# Substitutions in a minibinder against a cAMP-binding domain

The target is a Flavobacteriaceae cAMP-binding domain, from CRP or a regulatory subunit of cAMP-dependent protein kinases.

Target sequence: MTDYLKKHLNQKLILSDEKLESILICFKEIQTKKNQILIHQNKVCKHLFFIKKGCLRVVCTRDDGQEWTRQIETENNFITIFPSFIEQTNTSSYLQAIEASEIFYISFSDFKKLNKMLPEWKKFYTDILEKAYINSVKRIEKLITMSGKHLYQDFKINHPELLIRLPNKVLASYLGMSQETLSRLKAKKIEAS

Starting binder: MSRSDLERIFRERNPDDPDSFREALKDQLRFAIWLADHIMEIFGPEGAKDIYERFKSILRELS

Computed backbone of the complex, before any changes:
């Protein structure tokens, strides 16, 4: 059990110490290497992750080997391959630590038990889902309405620290452009600014 | 969203690899639709319905 996760949950949930402890004992802590795969493609996703330090992404793959980044999360956020995790079905996606990370995780069986036993945990999970939905809606609307140049500028304005942390390959696959296009936008933007 | 709107978006976006961009957009739409379905099971239809129907329509035009 870790003080970091306990502190985070205390800020988000109003629970007795007993109920909070029942949540905390379900979580395990690990450290990852940079680029480590946490959920492998063509497997069932059995864990939900919380990020103490680092950056994780969900990568979507096709049979032809093309990849793009569906979702990126950093410190104090939860992430998993939600359709595979909730439905317990195989996924063609994978979950990767983009940098060396410190994470907590919970199994699907323990997650289900908490949802049944603790209304406060279930409400917290629905808040996580709501945030993911709103972010996904905003991202789709940007992808539909903005040029690649405007997508890059929007990301730079709204996520300047993450821009520095992400490899060009990751960011390019998140914005739906080639690394060559991203590099040209970074070079042109720097010169014009 | 109409087919002509999608054609305009792709033209203005001018992606390096239009097929790759199309598949990425379809994946994002499928994910958002999945989230909306899951949320509707929890909250009922009022919270997500308008966006859900719009995204399903766009996904059909992309197919």
């Amino acid at each position: 059990m870790t003080d970091y996760l306990k502190k985070h949950l205390n800020q988000k949930l109003i629970l007795s110490d007993e109920k909070l402890e029942s949540i905390l004992i379900c979580f395990k802590e690990i450290q990852t290497k940079k680029n480590q795969i946490l959920i492998h493609q063509n497997k069932v996703c059995k864990h939900l992750f919380f990020i103490k330090k680092g950056c994780l992404r969900v990568v979507c793959t096709r049979d032809d080997g093309q990849e793009w980044t569906r979702q990126i999360e950093t410190e104090n956020n939860f992430i998993t391959i939600f359709p595979s995790f909730i439905e317990q079905t195989n996924t063609s996606s994978y979950l990767q630590a983009i940098e060396a990370s410190e994470i907590f995780y919970i199994s699907f069986s323990d997650f289900k038990k908490l949802n049944k036993m603790l209304p406060e945990w279930k409400k917290f999970y629905t808040d996580i889902l709501e945030k993911a939905y709103i972010n996904s809606v905003k991202r789709i609307e940007k992808l539909i309405t903005m040029s690649g140049k405007h997508l890059y500028q929007d990301f730079k304005i709204n996520h300047p620290e993450l821009l520095i942390r992400l490899p060009n390959k990751v960011l390019a696959s998140y914005l739906g452009m080639s690394q060559e296009t991203l590099s040209r936008l970074k070079a042109k933007k720097i010169e014009a600014s | 969203m109409s087919r002509s709107d999608l054609e305009r978006i792709f033209r203005e976006r001018n992606p390096d690899d239009p097929d790759s961009f199309r598949e990425a957009l379809k994946d994002q739409l499928r994910f958002a639709i999945w989230l909306a379905d899951h949320i509707m099971e929890i909250f009922g239809p009022e919270g997500a319905k308008d966006i859900y129907e719009r995204f399903k329509s766009i996904l059909r035009e992309l197919s």

All structures and changes in binding here come from computation, not measurement.

## Variant 1: S20F

Predicted binding after S20F remains comparable to that of the starting design, which stays the running best. In binder helix 2, S20 hydrogen-bonds to target Q66, whereas phenylalanine lies against target Q66, E67 and W68. The added packing may simply offset the lost bond.

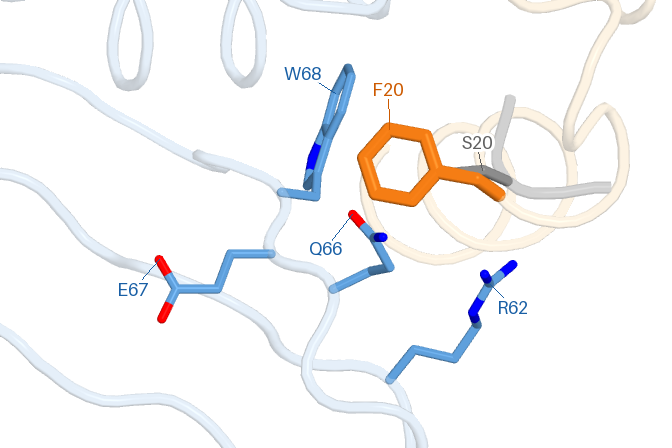
S20F beside target Q66, E67 and W68, with the old side chain gray, the new one orange and target residues blue. Throughout, dashed lines are the polar contacts of just the one model drawn; the text goes by what most predictions agree on, which may be fewer bonds.

## Variant 2: F55Y

With the running best as the baseline, F55Y keeps predicted affinity about level and is not retained. In binder helix 3, F55 touches target V137 and I140. The tyrosine meets target Y133 instead, apparently trading one hydrophobic patch for another.

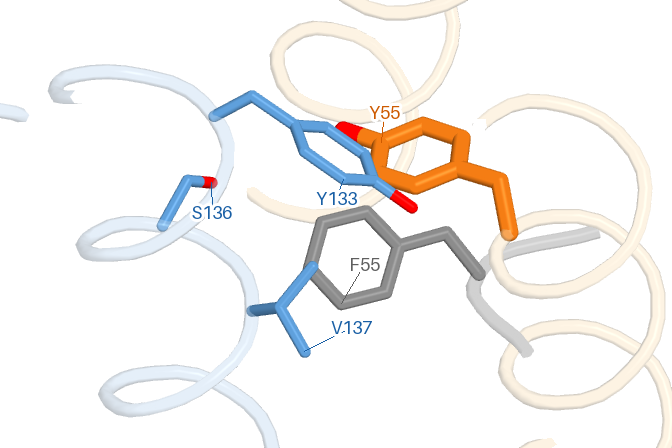
F55Y near target Y133, S136 and V137, with the old binder laid onto the new pose.

## Variant 3: E12R, D19E, A24G and Q28D

In this model, E12R, D19E, A24G and Q28D appear to improve binding, and all four enter the running best.

In binder helix 2, Q28 hydrogen-bonds to target R139 and the backbone of target R70. The negatively charged D28 instead forms a salt bridge with R139 and a hydrogen bond to target W68. Where binder A24 rests against W68, G24 bonds to it through the backbone, perhaps because losing the methyl group allows a closer approach. Binder R12 gains contact with target T145, while binder E19 has no steady partner. No single substitution can take the credit.

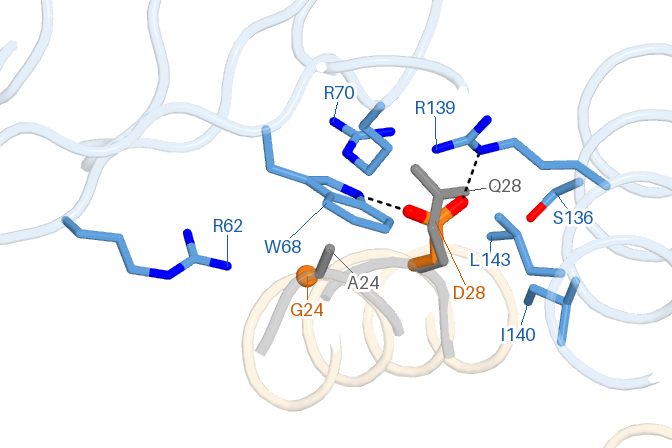
Q28D and A24G with target W68, R70, R139 and I140.

## Variant 4: D17T, D28V, L29W and I51L

The predicted interface with D17T, D28V, L29W and I51L is far worse than that of the running best, so the set is dropped. Valine at binder position 28 cannot keep the salt bridge to target R139 or the hydrogen bond to target W68. The bulkier W29 still meets target I140, L51 moves from target V137 to E130, Y133 and I134, and loop residue T17 grazes target G176. Lost polar pairing and added bulk may both contribute, but the whole pose also shifts.

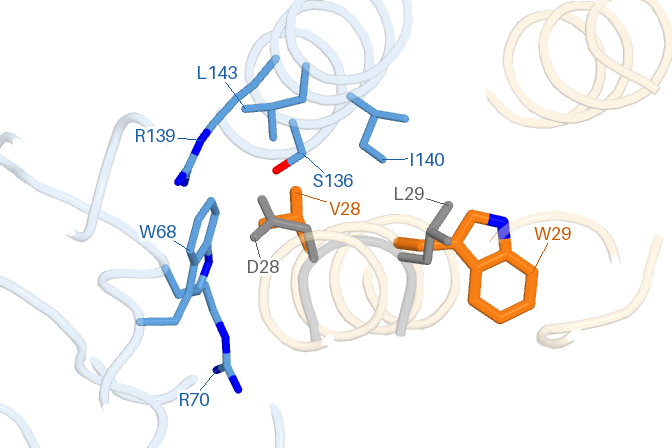
D28V and L29W with target W68, R139 and I140.

## Variant 5: D37R

Predicted binding improves after D37R, which joins the running best. In binder helix 2, D37 has no stable target contact, but arginine forms a salt bridge with target E87. Its greater reach and positive charge plausibly explain the gain.

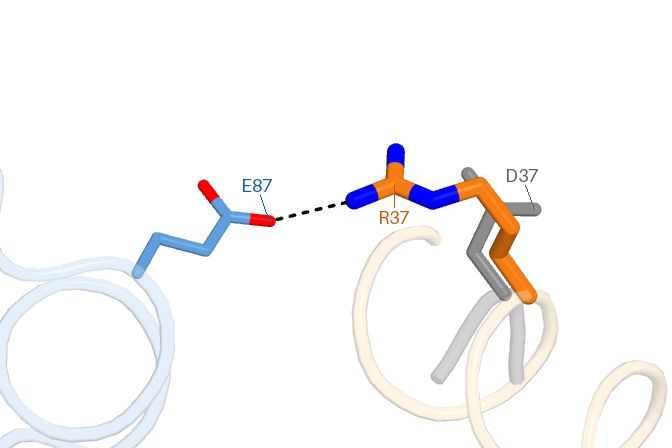
D37R with target E87.

## Variant 6: R13E, F21A, A48E and F55I

Against the running best, R13E, F21A, A48E and F55I sharply lower predicted affinity and are discarded. In binder helix 1, R13 donates hydrogen bonds to the backbone of target L143 and L175, which glutamate cannot replace. F21A gives up most packing against target W68, L143 and G176, and F55I loses target V137 and I140. Binder E48 finds no lasting partner. These losses probably add up, though their shares are unknown.

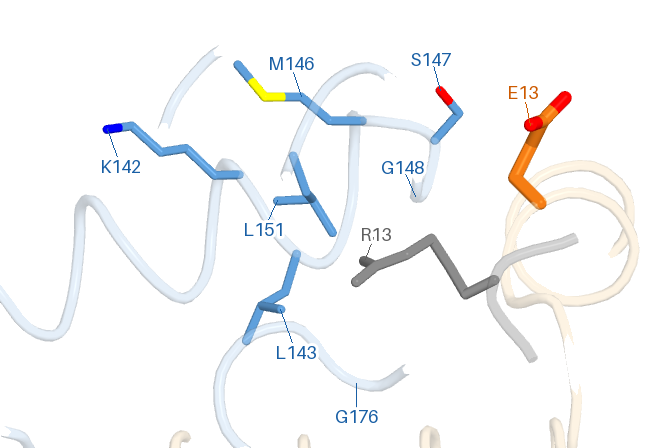
R13E with target L143, S147 and G176.

## Variant 7: L35W

In this model, L35W appears to leave binding no better or worse, so leucine stays. In binder helix 2, L35 contacts target A132 and Y133, and tryptophan extends this to F82 and L129. Binder F31 meanwhile loses target F82, suggesting that packing is mostly redistributed.

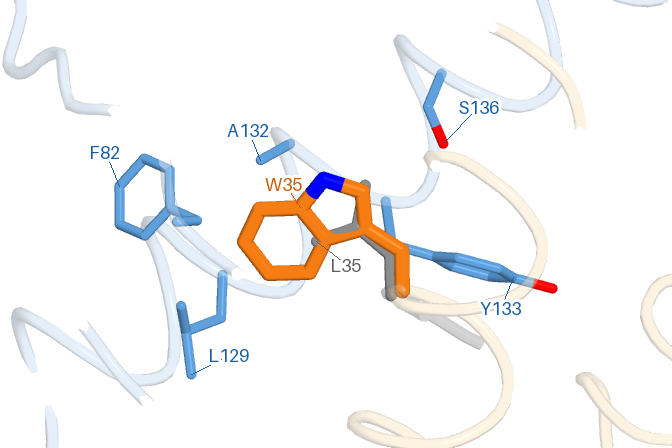
L35W with target F82, L129, A132 and Y133.

## Variant 8: W34M

The modelled interface for W34M is likely on a par with the running best, which is unchanged. Methionine preserves the packing of binder helix 2 against target F82, P83 and I86 but loses the hydrogen bond to target E87. Covering the hydrophobic patch seems to matter more than that bond.

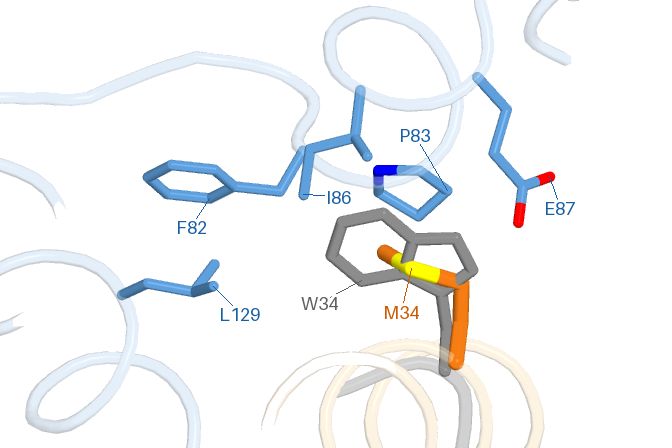
W34M with target F82, P83, I86 and E87.

## Variant 9: L29W

Predicted binding deteriorates after L29W alone, and it is rejected. Both side chains sit against target I140, so the larger ring gains no partner. Elsewhere, binder R37 loses its salt bridge to target E87 and binder I51 leaves target V137. The bulk may disturb how helix 2 settles.

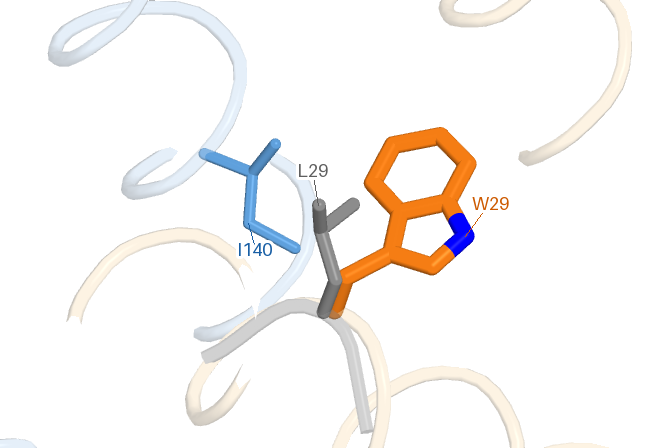
L29W with target I140.

## Variant 10: F21N, L25W, W34V and F55L

Relative to the running best, F21N, L25W, W34V and F55L greatly lower expected affinity, and none is kept. The set removes three aromatic binder side chains: F21 by target W68, W34 by target F82 and F55 by target V137. It also enlarges L25, beside target L143 and I144. The binder cannot be placed reliably, so disrupted packing is only a guess.

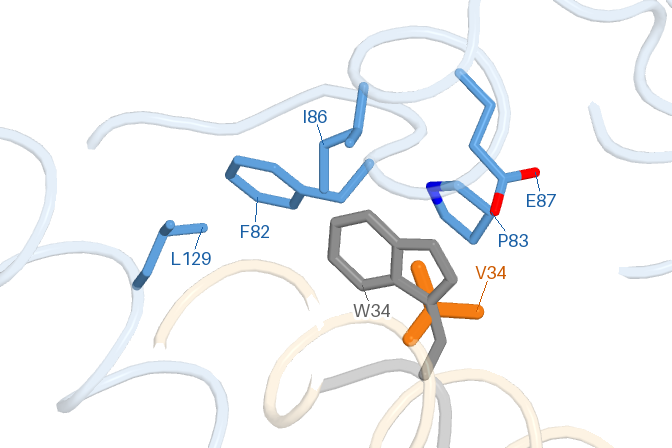
W34V with target F82, P83, I86 and E87.

## Variant 11: L29A

In this model, L29A appears to weaken binding, so L29 remains. Alanine scarcely reaches target I140, against which leucine rests. Since tryptophan also does worse, this position seems to need a medium-sized hydrophobic side chain.

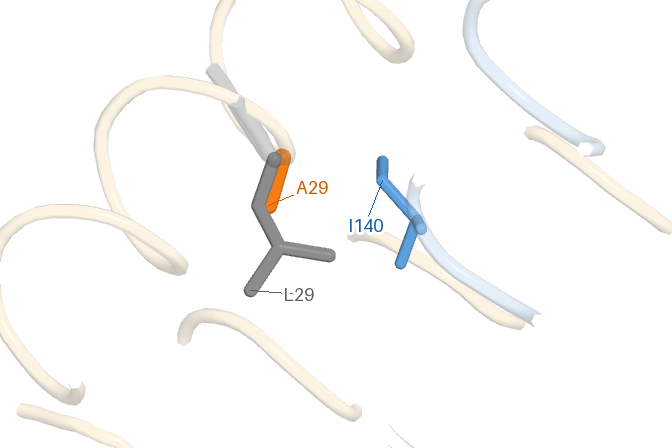
L29A with target I140.

## Variant 12: I58P

The computed interface for I58P is likely worse than that of the running best, and the variant is set aside. Binder I58 only brushes target I144, while proline contacts target V137. That exchange does not explain the decline, but proline lacks a backbone NH and may distort helix 3.

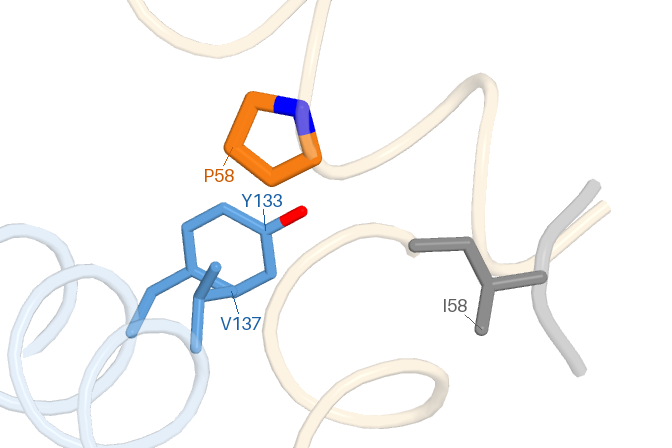
I58P near target Y133 and V137, with the old binder laid onto the new pose.

## Variant 13: A48P

Predicted binding remains comparable after A48P, which is not carried forward. This binder residue lies in a loop, where proline is often easier to accommodate. It firms up a glancing contact with target Y133, without evident benefit.

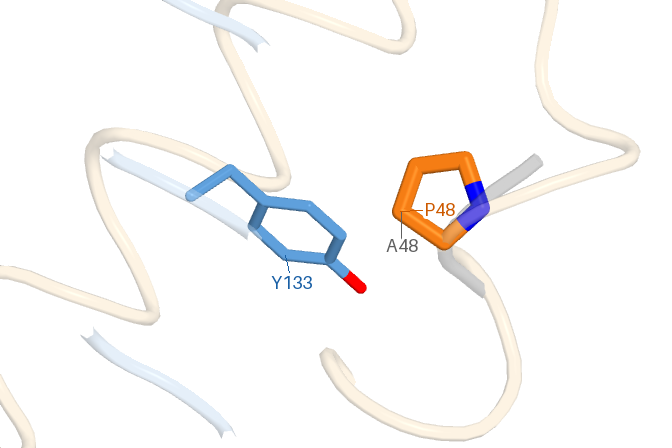
A48P with target Y133.

## Variant 14: F31D

F31D keeps predicted affinity near that of the running best, and phenylalanine stays. From binder helix 2, F31 spans target R70, F82, P83 and S136. Aspartate keeps only R70 but forms a salt bridge with it, as binder D27 now does too. Charge pairing may compensate for the lost aromatic surface.

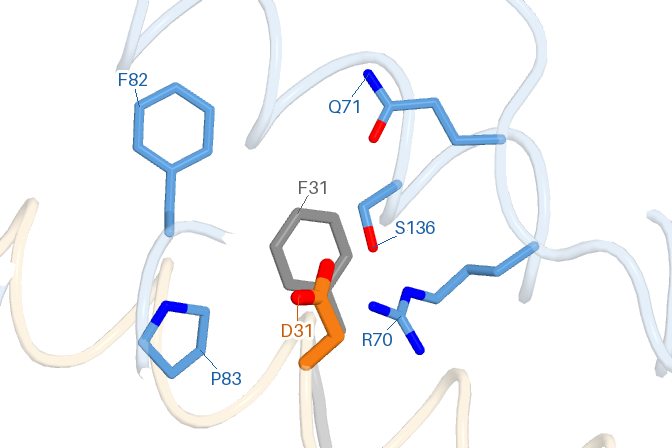
F31D with target R70, F82, P83 and S136.

## Variant 15: R13Q, S20A, D28Q and F31D

In this model, R13Q, S20A, D28Q and F31D appear to make little difference to binding and are not adopted. Binder Q13 still bonds to the target backbone, now at M146 and G148, while S20A loses hydrogen bonding to target R62. Binder Q28 replaces the salt bridge to target R139 with a hydrogen bond, and D31 pairs with target R70. One polar network seems to stand in for another.

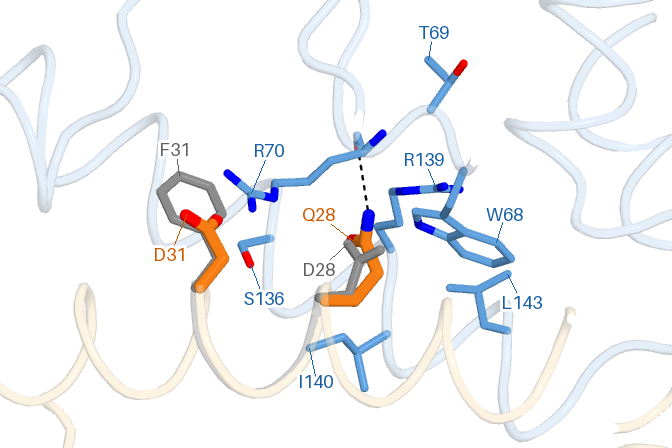
D28Q and F31D with target W68, R70 and R139.

## Variant 16: F55Y

The predicted interface for F55Y is likely better than that of the running best, and the substitution is kept. Tyrosine now preserves the contacts with target V137 and I140 and adds packing and a hydrogen bond to target E141. In the starting binder, the same substitution is neutral and meets target Y133 instead. Its value therefore seems to depend on whether the surrounding design positions the hydroxyl near a partner.

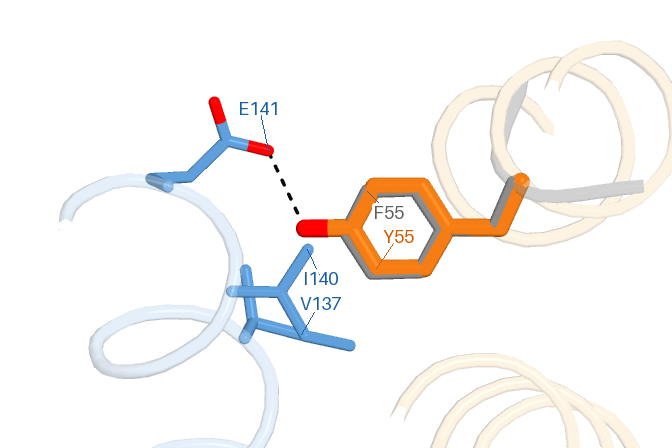
F55Y with target V137, I140 and E141.

## Variant 17: L25Y, F31W, R37K and I51L

Predicted binding deteriorates after L25Y, F31W, R37K and I51L, so the running best stands. Binder K37 remains positive yet loses the salt bridge to target E87, perhaps through shorter reach. F31W loses target S136 and I51L loses target Y133, while L25Y adds target I140. Their separate effects are unresolved.

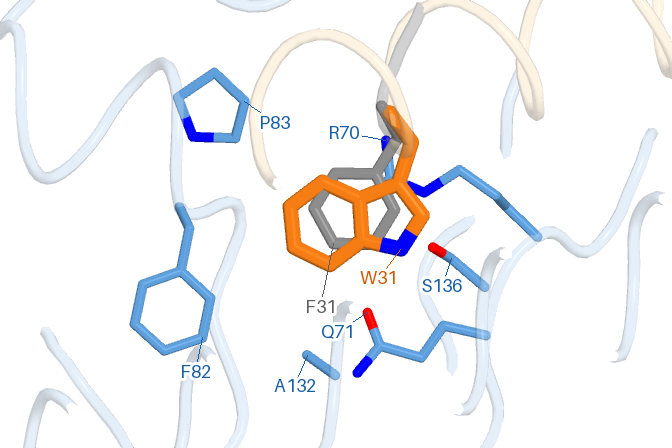
F31W with target R70, F82, P83 and S136.

## Variant 18: N14M

With the running best as the baseline, N14M leaves expected affinity about the same and is not retained. Binder loop residue N14 has no consistent target contact, whereas methionine reaches target G176 and M177. Nearby binder R12, R13 and D16 lose hydrogen bonds to the target backbone, possibly cancelling the gain.

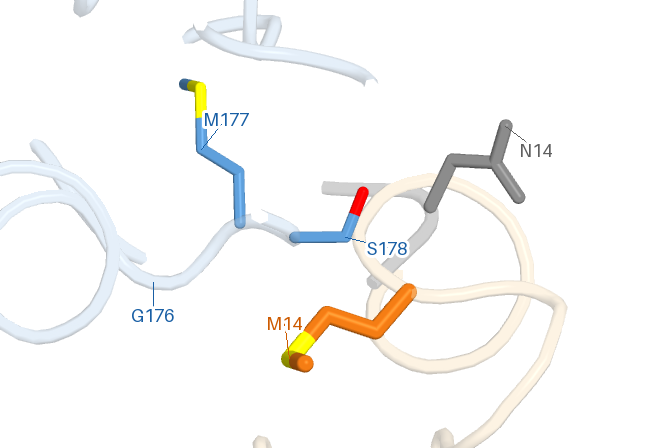
N14M near target G176, M177 and S178, with the old binder laid onto the new pose.

## The resulting design

The overall best is variant 16, carrying E12R, D19E, A24G, Q28D, D37R and F55Y. It is predicted to bind far better than the start, with a confidently modelled interface.

Final binder: MSRSDLERIFRRRNPDDPESFREGLKDDLRFAIWLARHIMEIFGPEGAKDIYERYKSILRELS

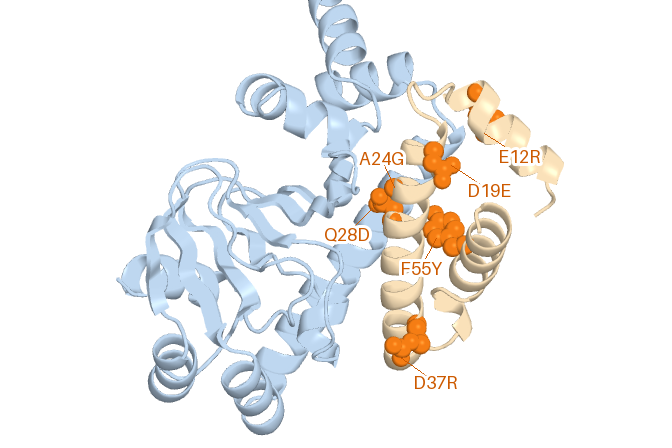
The final complex, with the target pale blue, the binder pale orange and side chains that differ from the start as orange spheres.

## What this target wants from a binder

The predictions favor a hydrophobic face on binder helices 2 and 3, laid along the target helix bearing Y133, V137, I140 and I144. Position 29 prefers leucine to either alanine or tryptophan. Position 34 accepts tryptophan or methionine over target F82, P83 and I86, and position 35 accepts leucine or tryptophan. Binder F21 and L25 cover target L143, though neither is tested alone.

Among polar contacts, the clearest predicted gains come from arginine at 37, facing target E87, and tyrosine at 55 when it reaches target E141. The favored designs also place aspartate or glutamine at 28, against target R139, and a hydrogen-bond donor at 13, against the target backbone. Position 31 can use either phenylalanine packing or an aspartate paired with target R70.

The predictions argue against large size changes at 29 and proline at helical position 58. They also disfavor combinations that remove several aromatic contacts or strip the polar pairing from positions 13, 28 or 37.